Side-chain variants of a minibinder against an Oceanithermus protein

The target is an LPXTG cell wall anchor domain-containing protein from Oceanithermus.

Target sequence: MRWAFLLALLLFPWALGHSGDLEVEDLRIRLTREGAFLEGRFYYPNGDDPLTLEVVATDRGEGVLEVRRSGVWEAVPAVRVRYGITNVGPSTELRIRLTGGPYRPGEEVPVTFLFPAGALHTVSARVVGTGLRTWTLFLAAGASLLALAAFKTRRRAGSG

Starting binder sequence: MKKKISKAAKKIVKFLFKNGLNPDDINLDKDGPKPIFLKTDKDGTEYYAEKKDGYFTVYENKGDKKTELFKENIKEQ

Co-folded model of the target and the binder:
Amino acid sequence: MRWAFLLALLLFPWALGHSGDLEVEDLRIRLTREGAFLEGRFYYPNGDDPLTLEVVATDRGEGVLEVRRSGVWEAVPAVRVRYGITNVGPSTELRIRLTGGPYRPGEEVPVTFLFPAGALHTVSARVVGTGLRTWTLFLAAGASLLALAAFKTRRRAGSG
Amino acid sequence: MKKKISKAAKKIVKFLFKNGLNPDDINLDKDGPKPIFLKTDKDGTEYYAEKKDGYFTVYENKGDKKTELFKENIKEQ
Repeated sequence: MRWAFLLALLLFPWALGHSGDLEVEDLRIRLTREGAFLEGRFYYPNGDDPLTLEVVATDRGEGVLEVRRSGVWEAVPAVRVRYGITNVGPSTELRIRLTGGPYRPGEEVPVTFLFPAGALHTVSARVVGTGLRTWTLFLAAGASLLALAAFKTRRRAGSG
Repeated sequence: MKKKISKAAKKIVKFLFKNGLNPDDINLDKDGPKPIFLKTDKDGTEYYAEKKDGYFTVYENKGDKKTELFKENIKEQ
């Protein structure tokens, strides 16, 4: 009777460390104009009750859990992570917006998850995407060209 | 219902990161009789956490000197 053994295993992890079975894969921090977002996959191999994710934190900020409802992102205090694979990111139904920072491209940032079983799990995430630094360089170059053009115009007008 | 443990977890994670300590494989919901090893610095200083009486406490051992660095209430219920 293998079902009785499986029931005991289900009860045991539920009582002692339910969240310890969750795996976080391909975790990245994607920089966008709207902010920094976690992308990745949760793999929850247990077929029992879903895990509740409530807290996400980094060494420099916190995660706001957002779900897409009727085409609009809504912040929620917690999400349920179901059996199997759950994709996380702006192109899914679940995204995690990171506060704080700065998050710079190429950095490895530790991200800590807390589940209701009280387990802290930390996974490294690489920061990817176009940073504000690139935009700043383009804006600075544009402003310098405009300033130069304005200076030439004013010098001509003043001479004339 | 669970608001206190979530607030405590945020404070604990921030403290651990600020001090170069890894907030991984730490269970906040379970009392434990044994200290949780966190880190040993290059100079031999050791860092431990203890979950006792509803508190999460981090302390530092330098030789024979034990110093409490952080304490947070994690009691849930």

All structures and binding effects here are computed rather than measured, and may be mistaken.

The first design makes the mutation D29E in a binder loop, where the aspartate rests against target A117 and G118 and hydrogen-bonds to the G118 backbone. D29E is predicted to leave the binder holding the target more tightly. The glutamate touches the same two residues but gives up the hydrogen bond. Its extra methylene may place the charge more comfortably, though the contacts do not explain the gain. This design becomes the current lead, and D29E is carried forward.

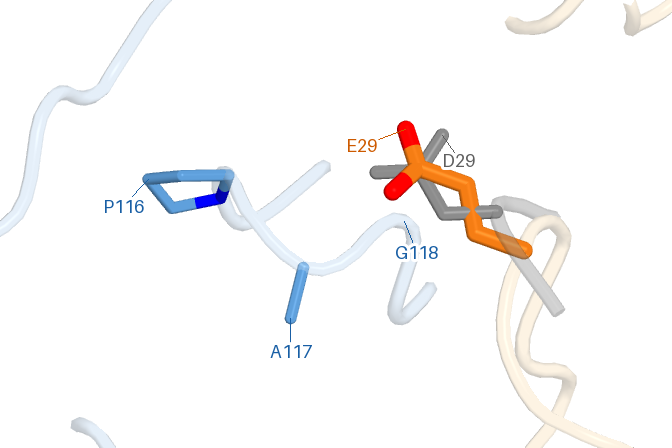
D29E beside target P116, A117 and G118, with the old side chain in gray, the new one in orange and target residues in blue. Throughout, dashed lines are the polar contacts of just the one model drawn; some don't hold up in repeat predictions, and the text doesn't count them.

P23Y replaces a proline in the same loop that lies against target T112 and makes a backbone hydrogen bond to target T122. Predicted affinity is sharply down from the current lead. The variant has no reliable placement on the target, so its contacts cannot be read. Tyrosine is much larger than proline and does not restrain the backbone as proline does, and either difference could disturb the loop.

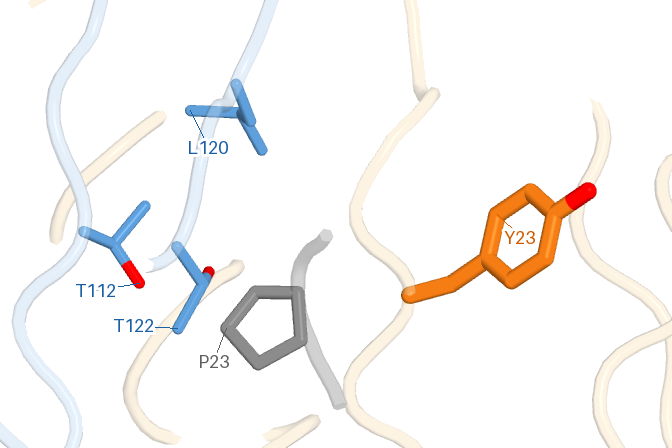
P23Y with target T112, L120 and T122.

N61K alters the binder's third strand, where the asparagine makes no lasting contact with the target. When it is introduced, the modelled complex is about as tight as that of the current lead. The lysine also finds no steady partner, so the added charge probably lies too far from the interface to matter. The mutation is not kept.

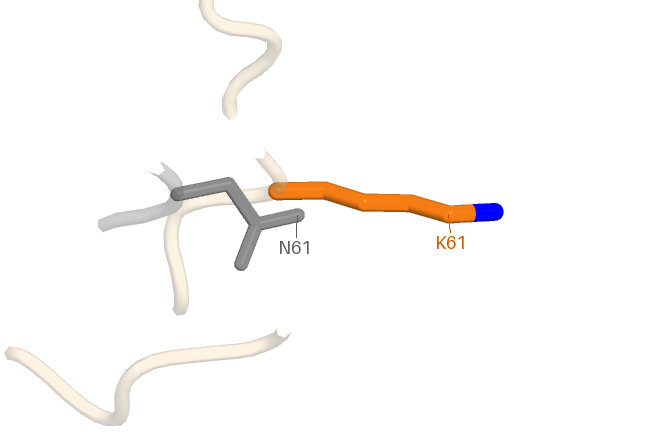
N61K, with no target residue near enough to be drawn.

K10E reverses a charge on the binder's first helix, where the lysine touches target V55 and forms a salt bridge with target E62. The mutation is expected to leave the binder much more weakly attached than the current lead. No dependable bound arrangement emerges. A likely reason is that a carboxylate facing E62 turns an attraction into a repulsion.

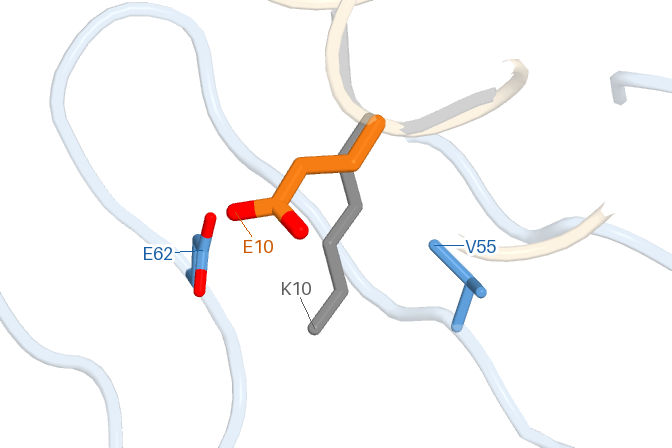
K10E laid onto the current lead's pose, with target V55 and E62.

I26W enlarges a binder loop residue that meets target L120 in two ways, through side-chain packing and a hydrogen bond between the backbones. Computed affinity falls far below that of the current lead. How this variant would sit on the target is uncertain. Tryptophan is hydrophobic, but its broad, rigid ring may be unable to fit against the leucine as isoleucine does.

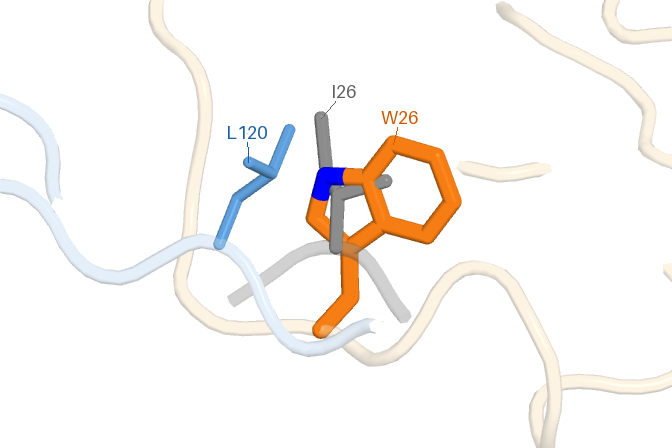
I26W superimposed on the current lead's pose, beside target L120.

I26Q exchanges the same isoleucine, the partner of target L120, for a polar residue. With glutamine in place, the predicted complex is much weaker than the current lead's, and again its geometry is unresolved. Glutamine could in principle make the same backbone hydrogen bond, so the loss suggests that the nonpolar side chain matters in its own right.

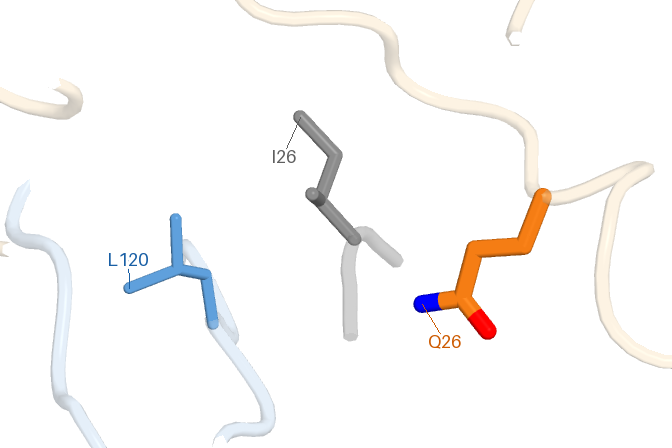
I26Q laid onto the current lead's pose, beside target L120.

F17N changes a phenylalanine on the binder's first helix that lies across target T58, D59, P110 and T112. The binder is predicted to grip far less tightly than the current lead, and it settles into no convincing position. The phenyl ring spans two separate stretches of the target chain, which a short, polar amide probably cannot do.

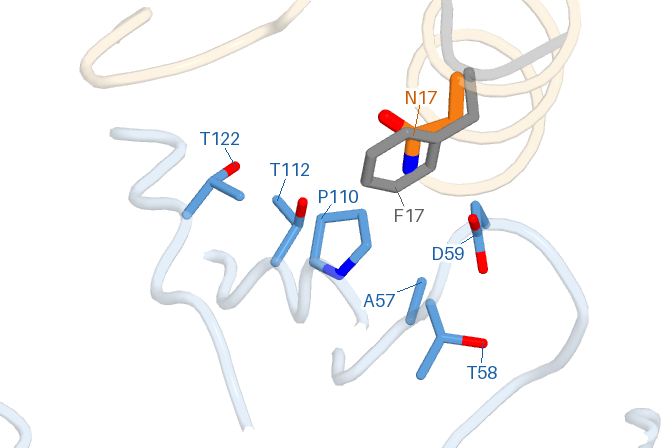
F17N overlaid on the current lead's pose, among target A57, T58, D59, P110, T112 and T122.

P23T puts threonine in place of the binder proline that contacts target T112 and T122. Against the current lead, predicted affinity drops steeply, and no contacts can be assigned with confidence. Threonine is close to proline in size, so bulk alone is an unlikely explanation. The shape of the ring, or its hold on the backbone, seems to count.

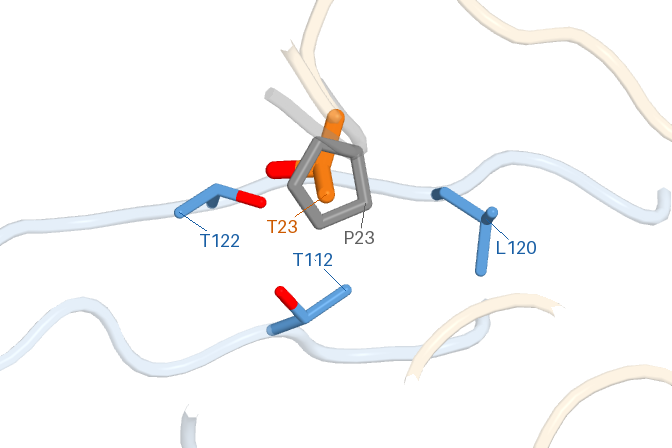
P23T laid onto the current lead's pose, with target T112, L120 and T122.

P23I substitutes a branched hydrocarbon side chain for that proline next to target T112. When it is introduced, the modelled complex is far weaker than the current lead's and lacks a well-defined pose. Nonpolar character is apparently not enough here, which again points to the geometry of proline.

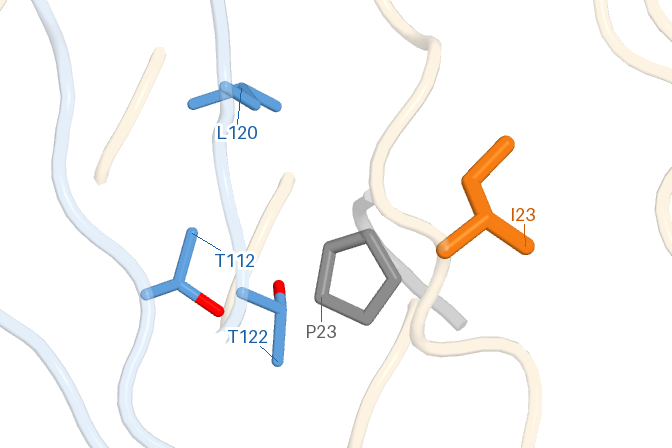
P23I superimposed on the current lead's pose, with target T112, L120 and T122.

F17S trades the binder's aromatic contact with target T58, D59, P110 and T112 for a small hydroxyl side chain. The expected result is a binder that holds much less tightly than the current lead. No trustworthy complex is obtained. Serine presumably leaves most of the surface beneath the ring uncovered.

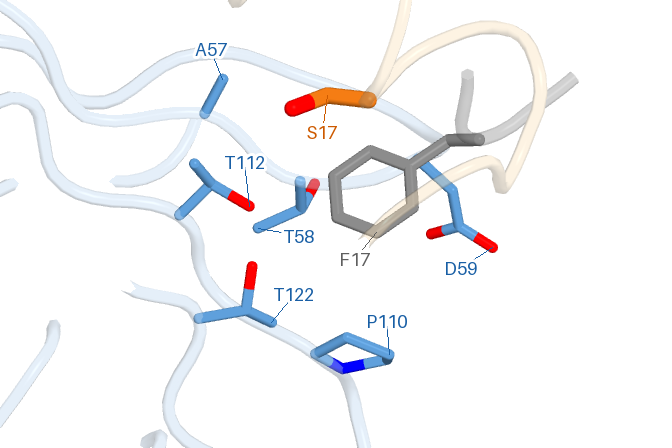
F17S among target A57, T58, D59, P110, T112 and T122.

F17L places an aliphatic side chain where the phenylalanine covers those same four target residues. Predicted affinity is down relative to the current lead. Leucine still reaches T58, D59 and P110 but misses T112. Elsewhere, binder V13 gains contact with target A57 and binder N27 with target G118, while binder L28 loses its packing against G118. The backbone hydrogen bonds from binder P23 to target T122 and from binder D25 to target L120 also disappear. Leucine seems hydrophobic enough to occupy the patch but too small to fill it, with effects that extend into the loop.

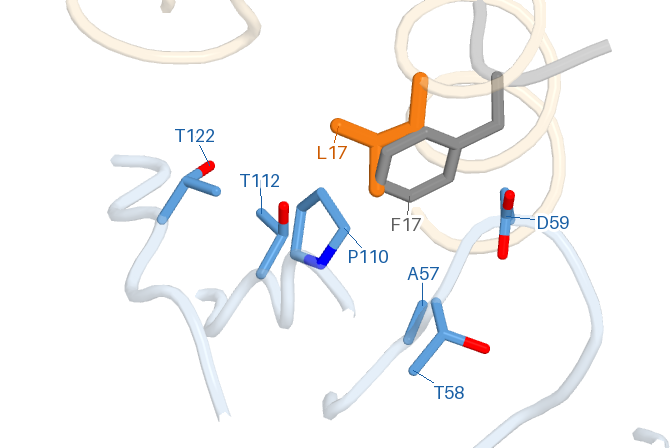
F17L with target A57, T58, D59, P110, T112 and T122.

F17Q gives the binder a long, flexible amide in place of the ring that spans target T58, D59, P110 and T112. With this mutation, the computed complex is much weaker than the current lead's and has no reliable arrangement. Glutamine is roughly as large as leucine yet fares worse, suggesting that the patch needs nonpolar surface as well as volume.

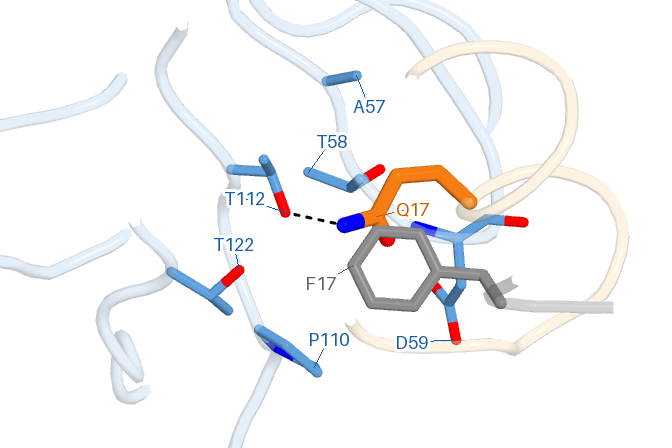
F17Q beside target A57, T58, D59, P110, T112 and T122.

D24P replaces a binder loop aspartate that hydrogen-bonds to target H121 and to the backbone of target T122, and also rests against T122. The mutation is predicted to leave the binder holding the target far more tightly than the current lead. The proline itself only grazes target L120, but the binder shifts, and its D25 now lies against H121 and hydrogen-bonds to both H121 and the T122 backbone. Three hydrogen bonds are lost: binder S6 to target E54, binder N27 to the target A117 backbone, and the backbone link between binder D25 and target L120. Consecutive prolines may stiffen the loop in a shape that lets D25 take over its neighbor's role. The D24P/D29E design becomes the current lead.

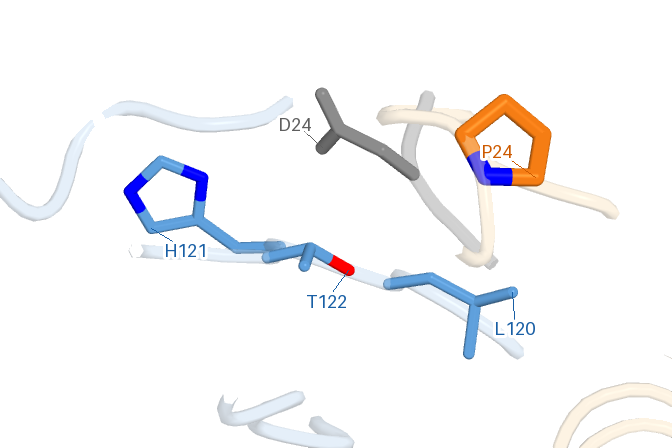
D24P with target L120, H121 and T122.

P23N changes the first of the binder's two adjacent prolines, which still touches target T112 and bonds through its backbone to target T122. Predicted affinity is far below that of the new lead, and the bound position is uncertain. Asparagine often suits turns, but it apparently cannot stand in for this ring, even with a proline next door.

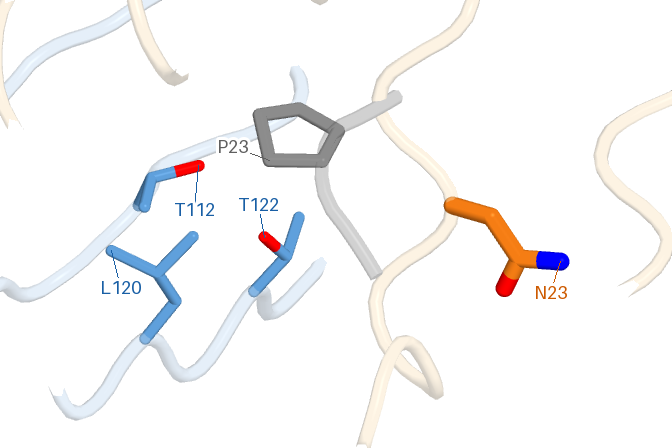
P23N laid onto the current lead's pose, with target T112, L120 and T122.

K30S shortens a binder loop residue that has no persistent target contact. When it is introduced, the predicted complex is essentially no different in strength from the current lead's. Serine makes no steady contact either, so neither length nor charge seems important here. The lead keeps its lysine.

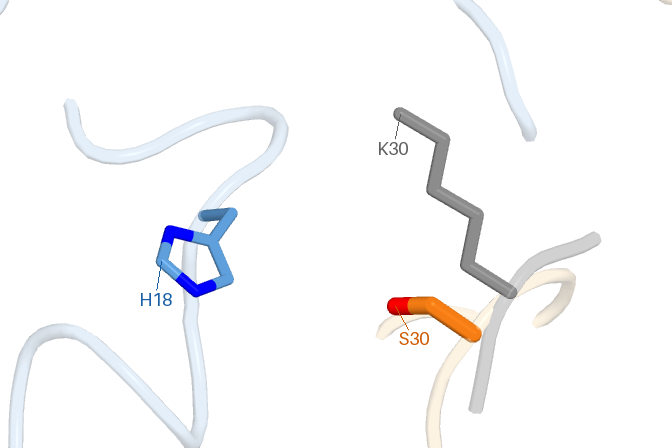
K30S with target H18.

P23Q puts glutamine at the binder proline that meets target T112 and T122. The binder is expected to hold much less tightly than the current lead, and it cannot be placed with any certainty. Aromatic, aliphatic and polar replacements have all fared alike, as would follow if the loop depends on the ring of P23 for its shape.

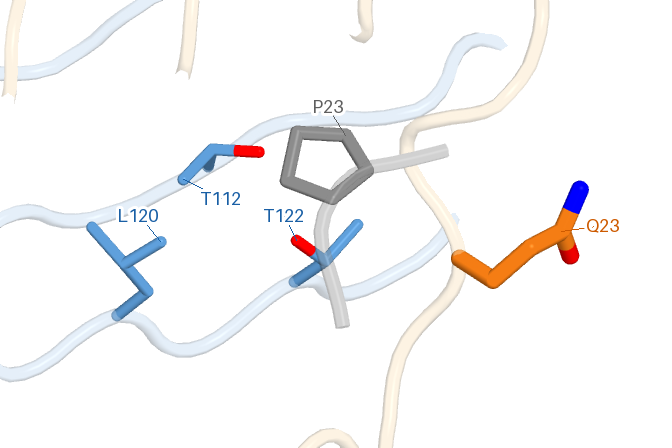
P23Q overlaid on the current lead's pose, with target T112, L120 and T122.

I26W is now made in the D24P/D29E background, where the binder's isoleucine still has both side-chain and backbone contact with target L120. Computed affinity is sharply down from the current lead. This time the contacts can be read: the backbone hydrogen bond survives, but the packing against L120 is gone. The hydrogen bond alone appears insufficient without a side chain that fits the leucine.

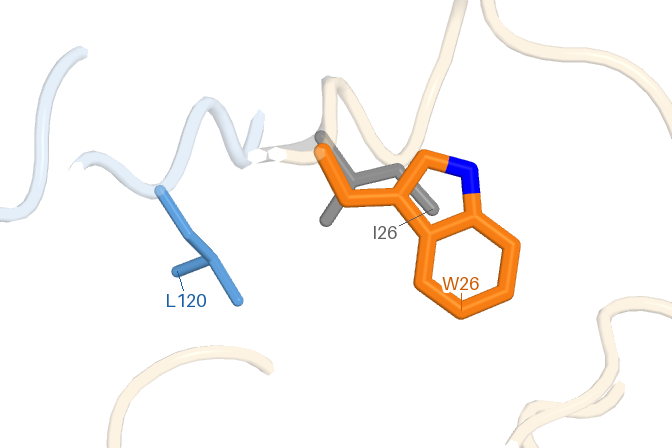
I26W beside target L120.

D25Q lengthens and neutralizes the binder aspartate that lies against target H121 and hydrogen-bonds to it and to the target T122 backbone. With this change, the modelled complex is weaker than the current lead's. Glutamine keeps both interactions with H121 but loses the bond to T122. The shorter carboxylate probably has the geometry to reach both partners at once, and its charge may also help.

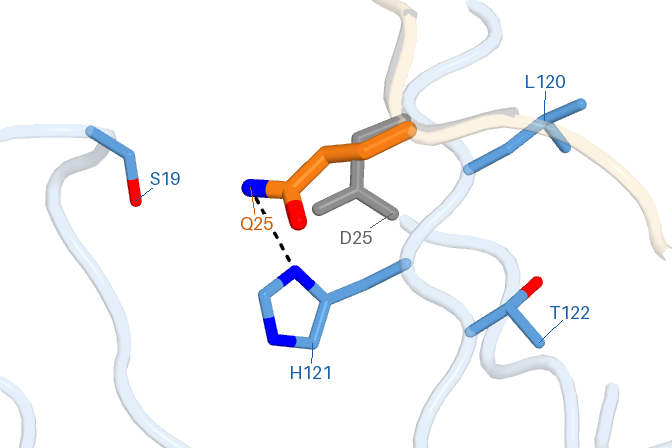
D25Q with target S19, L120, H121 and T122.

A9L enlarges an alanine on the binder's first helix that sits against target L114. The mutation is predicted to leave the binder less tightly attached than the current lead. Leucine touches target G118 and L120 as well as L114, but binder E29 loses both its packing and its backbone hydrogen bond with target A117. The added bulk may prop that end of the loop away from the target, costing more than the new contacts return.

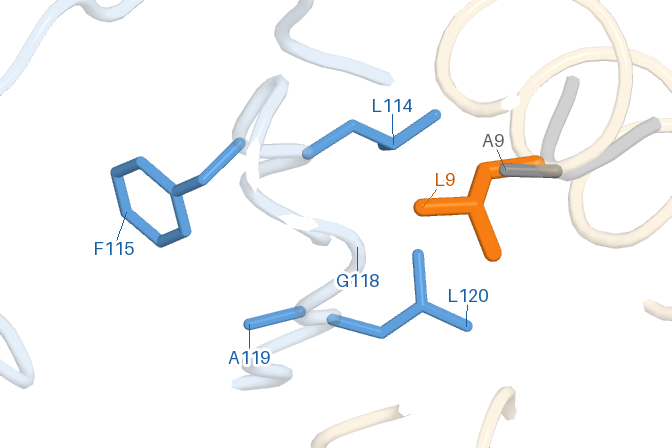
A9L among target L114, F115, G118, A119 and L120.

The best design overall is D24P/D29E, which is predicted to bind far more tightly than the starting design and has a confidently modelled interface.

Final binder sequence: MKKKISKAAKKIVKFLFKNGLNPPDINLEKDGPKPIFLKTDKDGTEYYAEKKDGYFTVYENKGDKKTELFKENIKEQ

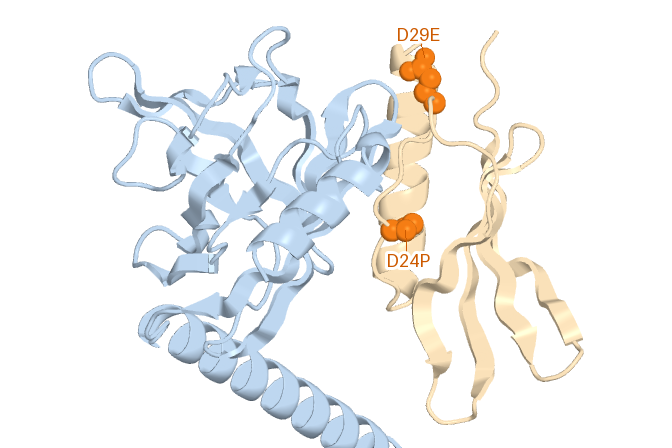
The whole final complex, with the target in pale blue, the binder in pale orange and the side chains that differ from the start, P24 and E29, as orange spheres.

The predictions favor a binder that meets this target with a nonpolar helix face and a restrained loop. On the helix, they favor phenylalanine at position 17, covering target A57, T58, D59, P110 and T112. Leucine is a poorer fit there, and polar residues are much poorer. Alanine is preferred to leucine at position 9, against target L114, and lysine is strongly preferred to glutamate at position 10, although that comparison predates the shift in pose. Binder V13 adds contact with target T112 and L120, but no variant tests it.

In the binder loop, the predictions favor prolines at 23 and 24, aspartate at 25 to bridge target H121 and T122, and isoleucine at 26 to fit target L120. Glutamate is preferred to aspartate at 29. The backbones of binder I26, L28 and E29 pair with those of target L120, G118 and A117, respectively, while binder positions 30 and 61 make no steady contact and tolerate the mutations tried. The changes to avoid are replacing P23, shrinking F17 or making it polar, putting a bulky aromatic or a polar side chain at 26, placing a negative charge at 10, and adding bulk at 9 at the expense of the loop's contacts.